# Tuning a minibinder against a Sporolactobacillus STAS domain

A methionine on one of the target's helices sat at the center of this site, with small hydrophobic residues to one side and basic residues to the other. The target was a STAS domain-containing protein from Sporolactobacillus, and the binder a helical miniprotein of 91 residues. No experiments stand behind these structures or outcomes; all are predictions.

Target: MGKYSVSTSGNDINVVCEGVFTMEDAAGYVEEFKIAAAKVNPATAHLMLDGSGLRVSSQEMVGMLTNIITMYKEMGFNDITMNLGKSAVLNMQIKRLAKEAGLTQFKLI

Starting binder: SEEDRAEIQEAIRILRFMLLTLREFAELIPDSPDPEQDLRNAKNLREEARKTFLEALALGKSEEAIRAYFELKNDIEYFIRVVERKIAAMQ

Structure prediction before any mutation:
């Protein structure tokens, strides 16, 4: 089961995610993220995501990640940093998806 | 056992997903801004693949798992050599 928290600090958004997300978990995250996004200016905000506890095991997860990355881009976020731990598959998938979405200031740490 | 066979099939699926992930990711290498991170990810993938395969092998020999693992391993090693050459060329 996936767990998430979303908070804001000034014009920054901080996200923590862990576990294996279901479609229900992803939908809940999207709703919480929208609330936080309304409090910042996406064009200048810094989005930090700590997903070092996430596990990726399937093509379904790639679909969820695609939707989340697309949402970030469509809202106007560009300055995004993610920590996805040592999961090689997750790091590679996110880096590819961010590039395909055109996120020019995306950073994977 | 049926449980063991199912776990071997899951490992095969994971190895194939790793291969697909790597092949899609490899298309980014010419434009990658951080090849040392790419190298770390590839080395992590190599270890993850090895562990997944060895766990499956402990449950029983599978020619399908062996083929999936070695196809993935060969692609990983090639990718690592490509990234290492890119890093060396930047110095």
């Amino acid at each position: 089961m996936g767990k998430y928290s979303v908070s804001t600090s000034g014009n920054d958004i901080n996200v923590v995610c862990e576990g294996v997300f279901t479609m229900e978990d992803a939908a809940g995250y999207v709703e919480e993220f929208k609330i936080a996004a309304a409090k910042v200016n996406p064009a200048t905000a810094h989005l930090m995501l700590d997903g070092s506890g996430l596990r990726v095991s399937s093509q379904e997860m790639v679909g969820m990640l695609t939707n989340i990355i697309t949402m970030y881009k469509e809202m106007g976020f560009n300055d995004i940093t993610m920590n996805l731990g040592k999961s090689a598959v997750l790091n590679m998938q996110i880096k590819r998806l961010a590039k395909e979405a055109g996120l020019t200031q995306f950073k994977l740490i | 056992s049926e449980e063991d066979r199912a776990e071997i099939q899951e490992a095969i699926r994971i190895l194939r997903f790793m291969l697909l992930t790597l092949r899609e990711f490899a298309e980014l290498i010419p434009d990658s801004p951080d090849p040392e991170q790419d190298l770390r990810n590839a080395k992590n993938l190599r270890e993850e693949a090895r562990k997944t395969f060895l766990e499956a092998l402990a449950l029983g020999k599978s020619e399908e798992a062996i083929r999936a693992y070695f196809e993935l391993k060969n692609d990983i090693e090639y990718f690592i050599r490509v990234v290492e050459r890119k890093i060396a060329a930047m110095q």

Each mutant was made from the incumbent, the best binder so far, and compared with it. Changes were carried forward only where stated.

## The loop beside target Lys99

The first mutant, p.Asp31Phe, replaced a binder loop aspartate that formed a salt bridge with target Lys99. According to the structural model, it decreased binding. The phenylalanine only grazed Lys99, apparently offering little in exchange for the charge pair, and binder Arg13 lost its hydrogen bond to the backbone of target Ser57.

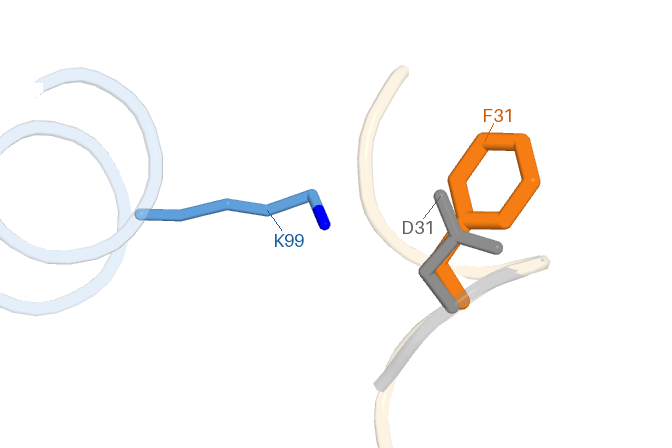
The p.Asp31Phe change beside target Lys99, with the old side chain gray, the new one orange and the target blue. The close-ups each come from a single predicted structure, whose polar contacts are dashed; the discussion ignores those that don't recur across predictions.

Next, p.Asp31Phe/p.Glu48Asp also shortened a helix 2 glutamate that lay against target Ala88 and hydrogen-bonded to its backbone. Here the pair lowered predicted binding sharply. Asp48 kept the bond but lost the packing, and the Lys99 bridge was again missing. These losses may have compounded, though they hardly explained so large a drop.

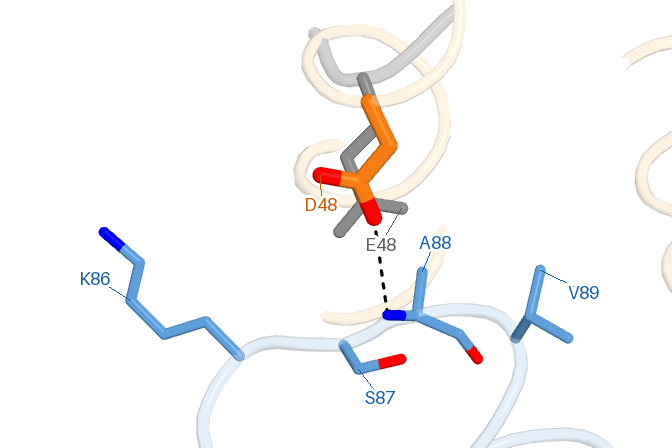
The p.Glu48Asp change beside target Lys86, Ser87, Ala88 and Val89.

## The contact face of helix 1

The p.Glu24Gln change neutralized a glutamate that rested on target Arg96 in a salt bridge. This mutant was predicted to be better able to bind, and became the incumbent. Gln24 still touched Arg96 and gained a hydrogen bond to target Gln93. An amide both donates and accepts hydrogen bonds, which may have helped in this background.

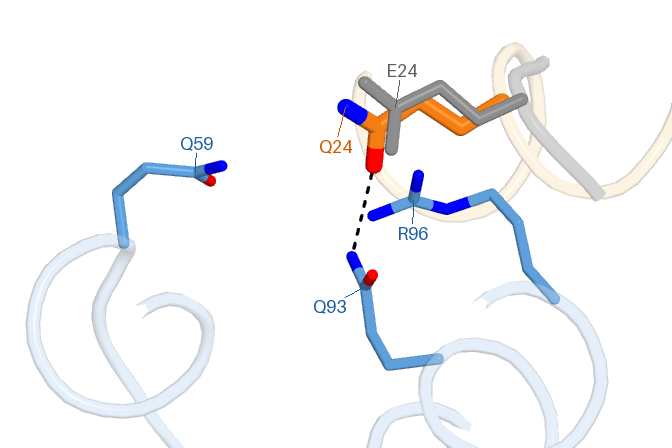
The p.Glu24Gln change with target Gln59, Gln93 and Arg96.

In p.Thr21Glu, glutamate replaced a threonine nestled among target Val89, Met92 and Gln93 and hydrogen-bonded to the last. The change severely compromised modelled affinity. Glu21 reached target Arg96 for a salt bridge but lost the Met92 contact, and both it and binder Gln24 lacked bonds to Gln93. A long, charged side chain probably fitted this partly hydrophobic spot poorly.

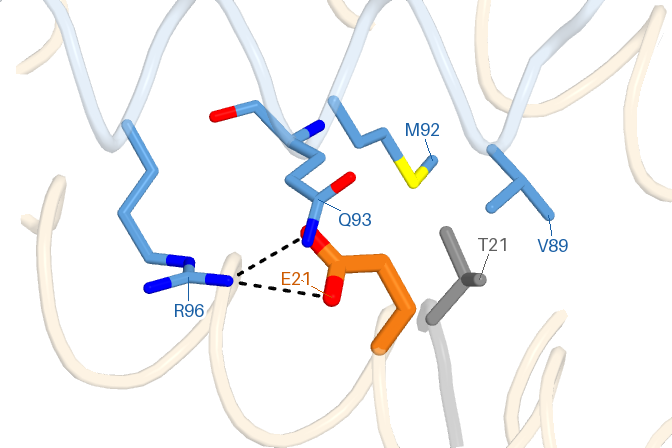
The p.Thr21Glu change among target Val89, Met92, Gln93 and Arg96.

The p.Leu20Ile/p.Leu22Glu mutant altered leucines that brushed target Gln59 and Met92, respectively. It performed far worse than the incumbent in the prediction, and could not be placed reliably on the target. Charge near Met92 or disturbed helix packing might have been responsible, but neither change was tested alone.

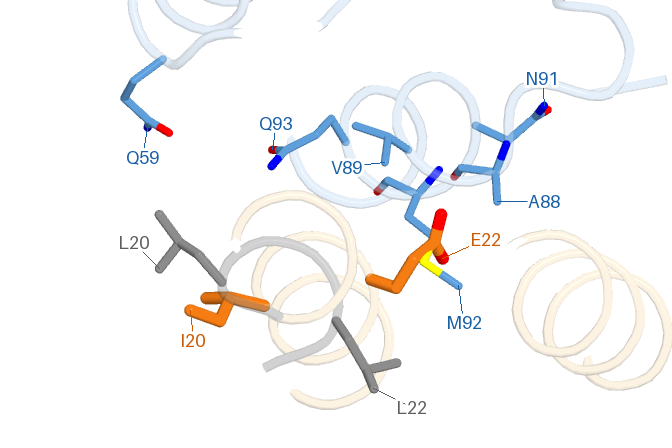
The p.Leu20Ile/p.Leu22Glu mutant laid onto the earlier design's pose, near target residues including Gln59 and Met92.

## Positions away from the interface

The p.Glu7Arg change reversed a charge early in helix 1, where the glutamate had no lasting target contact. Per the model, it boosted affinity, and this mutant became the incumbent. Arg7 made no lasting contact either, and binder Gln37 stopped resting on target Leu108, so the contacts did not explain the gain.

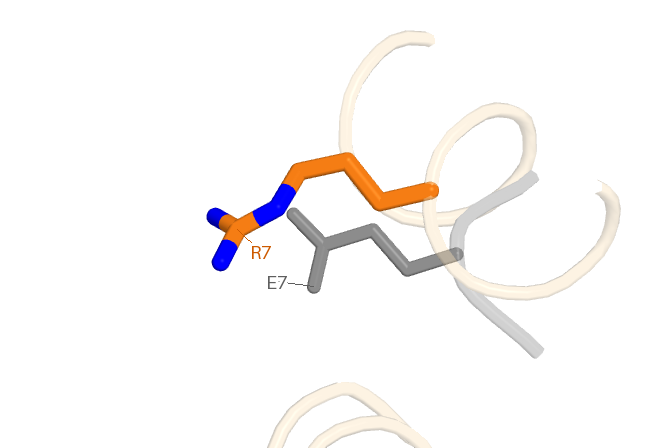
The p.Glu7Arg change, with no target residue close enough to draw.

In helix 3, p.Ala65Leu enlarged an alanine that lay clear of the target. According to the structural model, it decreased binding. The leucine also stayed clear, so any explanation was indirect, perhaps crowding within the binder.

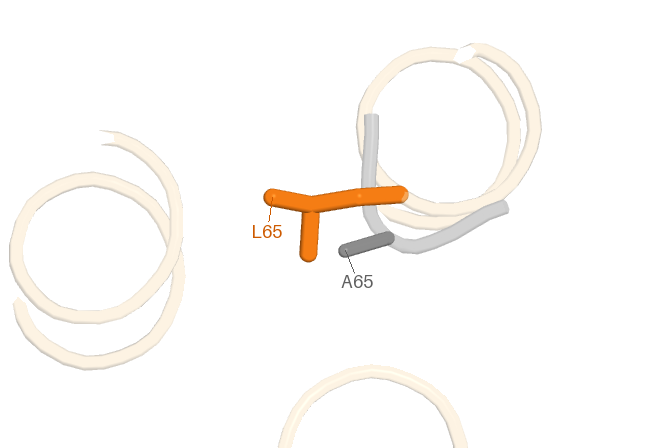
The p.Ala65Leu change, with no target residue nearby.

Back in helix 1, p.Gln9Glu put a negative charge on another position outside the interface. Here the change lowered predicted binding. Glu9 did not engage the target, and the contacts offered no reason for the loss.

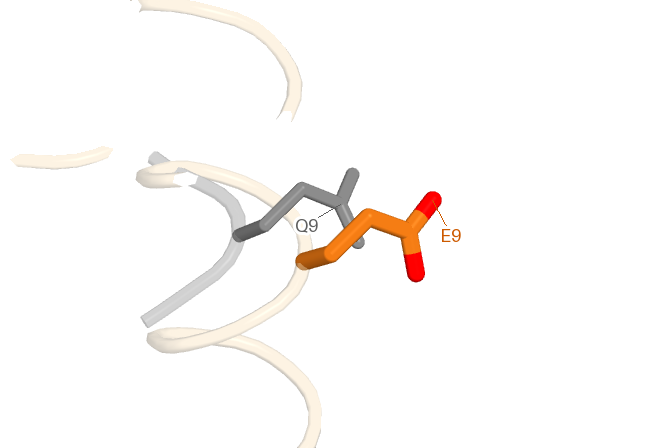
The p.Gln9Glu change, with no target residue in range.

The p.Glu71Thr change removed a helix 3 charge that had no stable target partner. The mutant was predicted to be about as able to bind as the incumbent. Threonine found no partner either, consistent with a tolerant position.

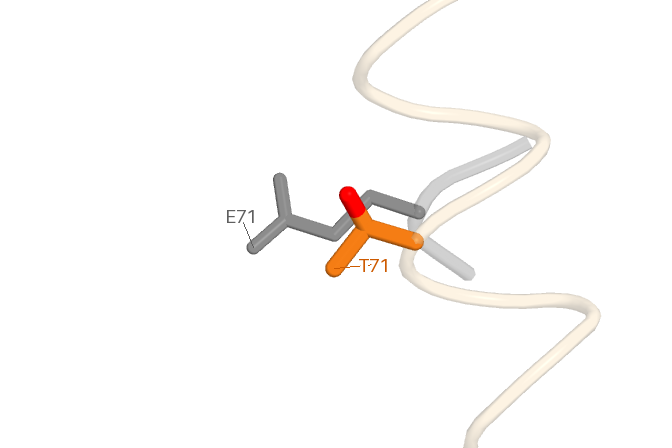
The p.Glu71Thr change, with no target residue in view.

## Around target Met92 and Arg96

The p.Pro33Asp/p.Asn41Leu mutant replaced a loop proline that was free of the target and a helix 2 asparagine that lay against target Asn91 and Met92. The pair boosted computed affinity, and both changes were kept. Leu41 touched the same residues, while Asp33 remained unengaged. Binder Gln37 regained its packing against target Leu108, and binder Ser32 lost a hydrogen bond to target Lys95. Leucine plausibly suited the nonpolar methionine better, although the loop change could have contributed.

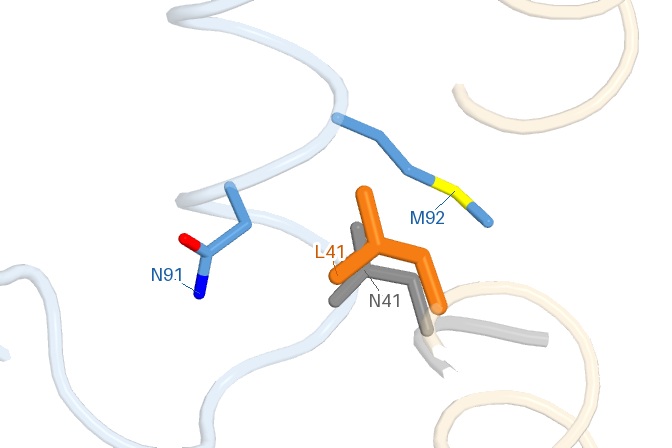
The p.Asn41Leu change against target Asn91 and Met92.

Next came p.Gln24Glu/p.Leu41Asp, replacing that leucine and the glutamine, which by then hydrogen-bonded to target Gln93 and Arg96. The mutant performed worse than the incumbent in the model. Glu24 traded those bonds for an Arg96 salt bridge, while Asp41 lost target Asn91 and set a charge against Met92, probably an unfavorable pairing.

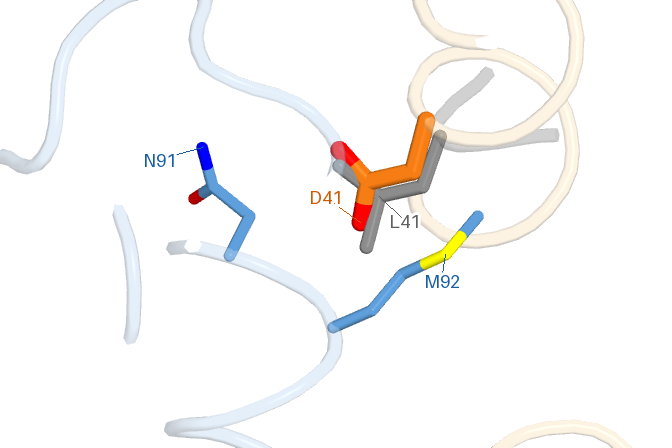
The p.Leu41Asp change against target Asn91 and Met92.

The single change p.Gln24Glu then replaced the same hydrogen-bonding glutamine with Leu41 in place. Per the model, it probably did not alter affinity, and Gln24 stayed. The restored salt bridge to target Arg96 seemed a fair exchange in this background, which pointed to Asp41 as the previous mutant's liability.

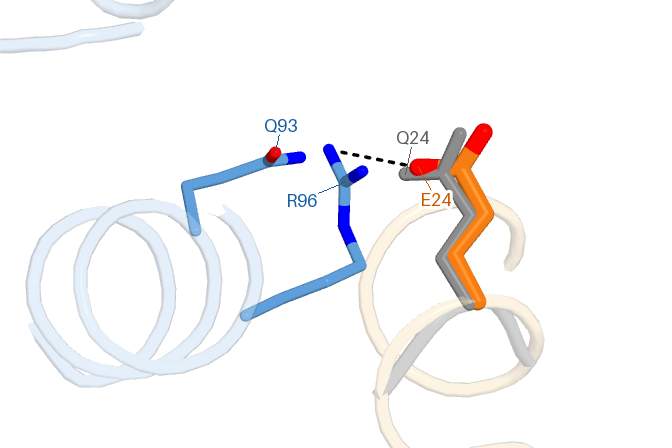
The p.Gln24Glu change with target Gln93 and Arg96.

## The flanks, from target Ala88 to Leu108

In p.Leu28Glu/p.Asp31Gly, the outgoing helix 1 leucine lay across target Lys95, Arg96 and Lys99, while the loop aspartate by then scarcely reached Lys99. According to the structural model, binding was essentially unaffected. Glu28 still touched Arg96, and both new residues hydrogen-bonded to Lys99 through their backbones. Those bonds may have offset the reduced packing and the like charge of nearby target Glu100.

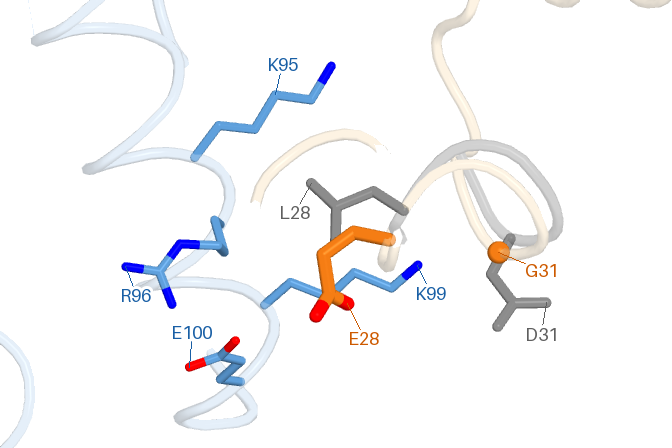
The p.Leu28Glu/p.Asp31Gly changes with target Lys95, Arg96, Lys99 and Glu100.

On its own, p.Glu48Asp shortened the glutamate that now touched target Ser87 and Ala88 and bonded to the latter's backbone. Here the change kept predicted binding steady. Asp48 retained only the hydrogen bond, while binder Arg13 gained a bond to target Ser57 and binder Met18 met target Val89. The earlier double mutant's steep fall therefore seemed to depend on the combination or the background.

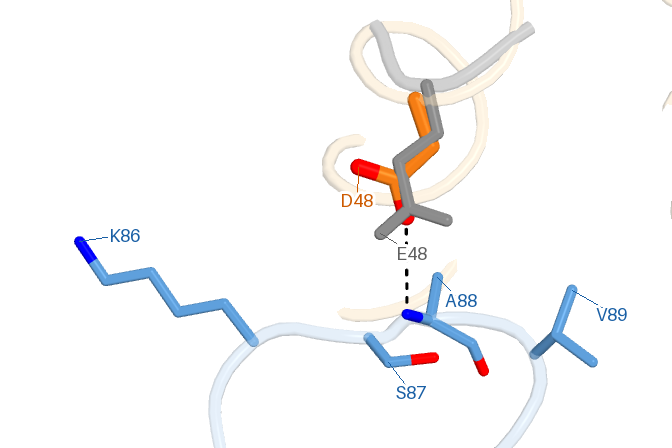
The p.Glu48Asp change near target Lys86, Ser87, Ala88 and Val89.

The p.Phe25Gln/p.Asp38Glu mutant replaced a helix 1 ring resting on target Met92 and Lys95 and lengthened a helix 2 aspartate salt-bridged to that lysine. The pair greatly compromised predicted affinity. Glu38 kept the bridge, but Gln25 touched only Met92, and binder Gln37 lost its hold on target Leu108. Losing the ring's broad nonpolar surface was the likelier cause, though no mutant isolated it.

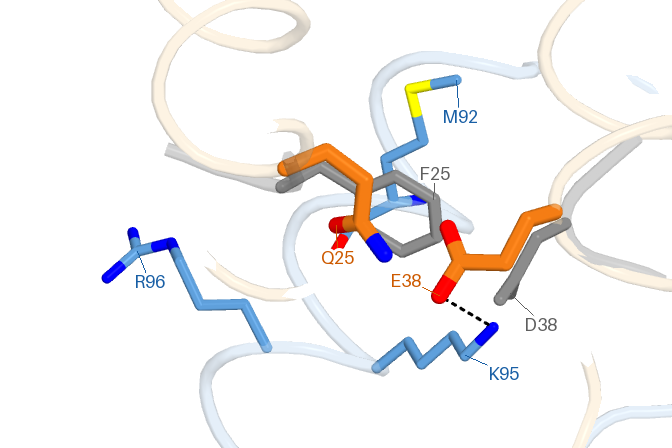
The p.Phe25Gln/p.Asp38Glu changes with target Met92, Lys95 and Arg96.

With p.Glu48Ser, a small neutral residue replaced the glutamate contacting target Ser87 and Ala88. The binder was predicted to remain about as able to bind. Serine made no persistent target contact, suggesting that even the backbone hydrogen bond at this edge was dispensable.

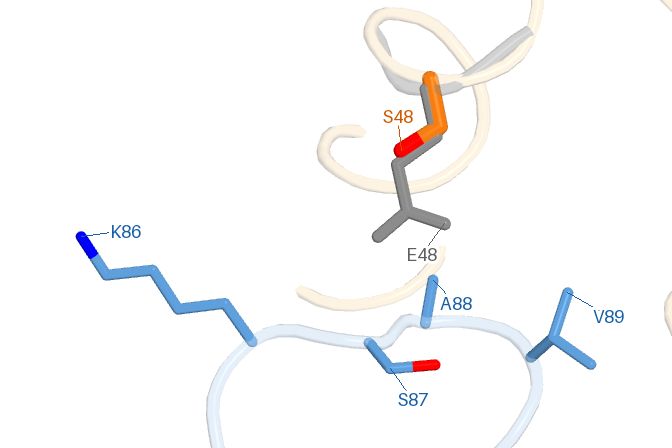
The p.Glu48Ser change near target Lys86, Ser87, Ala88 and Val89.

The p.Gln37Phe change replaced a helix 2 glutamine that hydrogen-bonded to target Lys95 and the Leu108 backbone, while also leaning on Leu108. It spared modelled affinity without improving it. Phe37 kept only the Leu108 packing, and binder Asp31 regained its bridge to target Lys99. Together these perhaps balanced the lost hydrogen bonds.

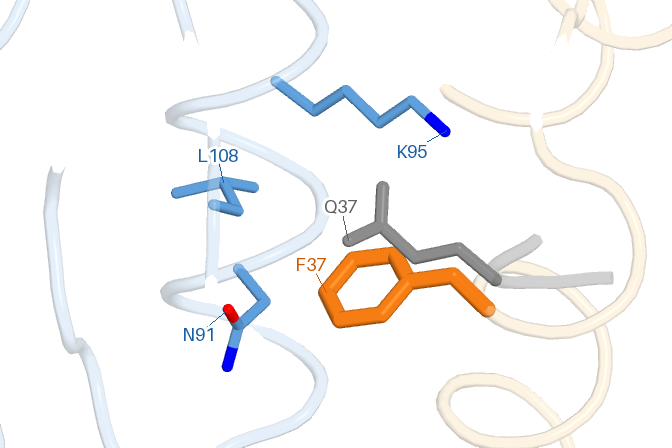
The p.Gln37Phe change with target Asn91, Lys95 and Leu108.

## The whole interface

The best design carried p.Glu7Arg/p.Glu24Gln/p.Pro33Asp/p.Asn41Leu and was predicted to bind far better than the starting binder, with a confidently modelled interface.

Final binder: SEEDRARIQEAIRILRFMLLTLRQFAELIPDSDDPEQDLRLAKNLREEARKTFLEALALGKSEEAIRAYFELKNDIEYFIRVVERKIAAMQ

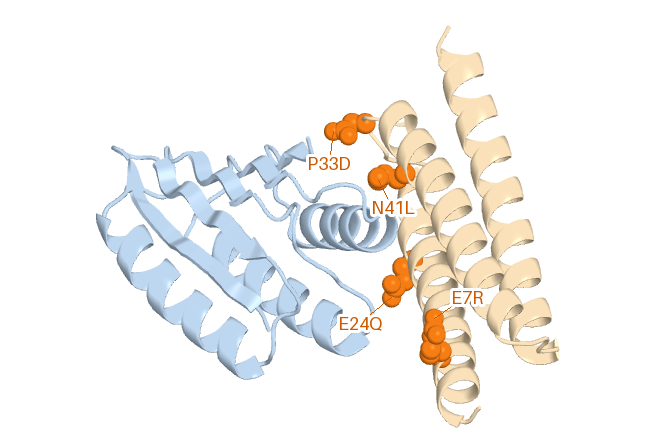
The final complex, with the target pale blue, the binder pale orange and the changed side chains as orange spheres.

The predictions favored an uncharged, largely hydrophobic collar around target Met92: compact Thr21, aromatic Phe25, and aliphatic Leu41 and Leu45. Binder Phe17 extended this surface over target Val62 and Val89, though neither it nor Leu45 was varied. Polar partners lay alongside, with glutamine or, in the later background, glutamate at binder position 24 facing target Arg96, and an acid at position 38 facing target Lys95.

Binder positions 28, 37 and 48 tolerated substitution in at least one setting. The predictions disfavored acids at binder position 21 and probably 41, phenylalanine at 31, and the paired changes that removed Leu22 or Phe25. Away from the interface, they favored Arg7 and keeping Gln9 and Ala65 in the binder, for reasons the contacts did not reveal.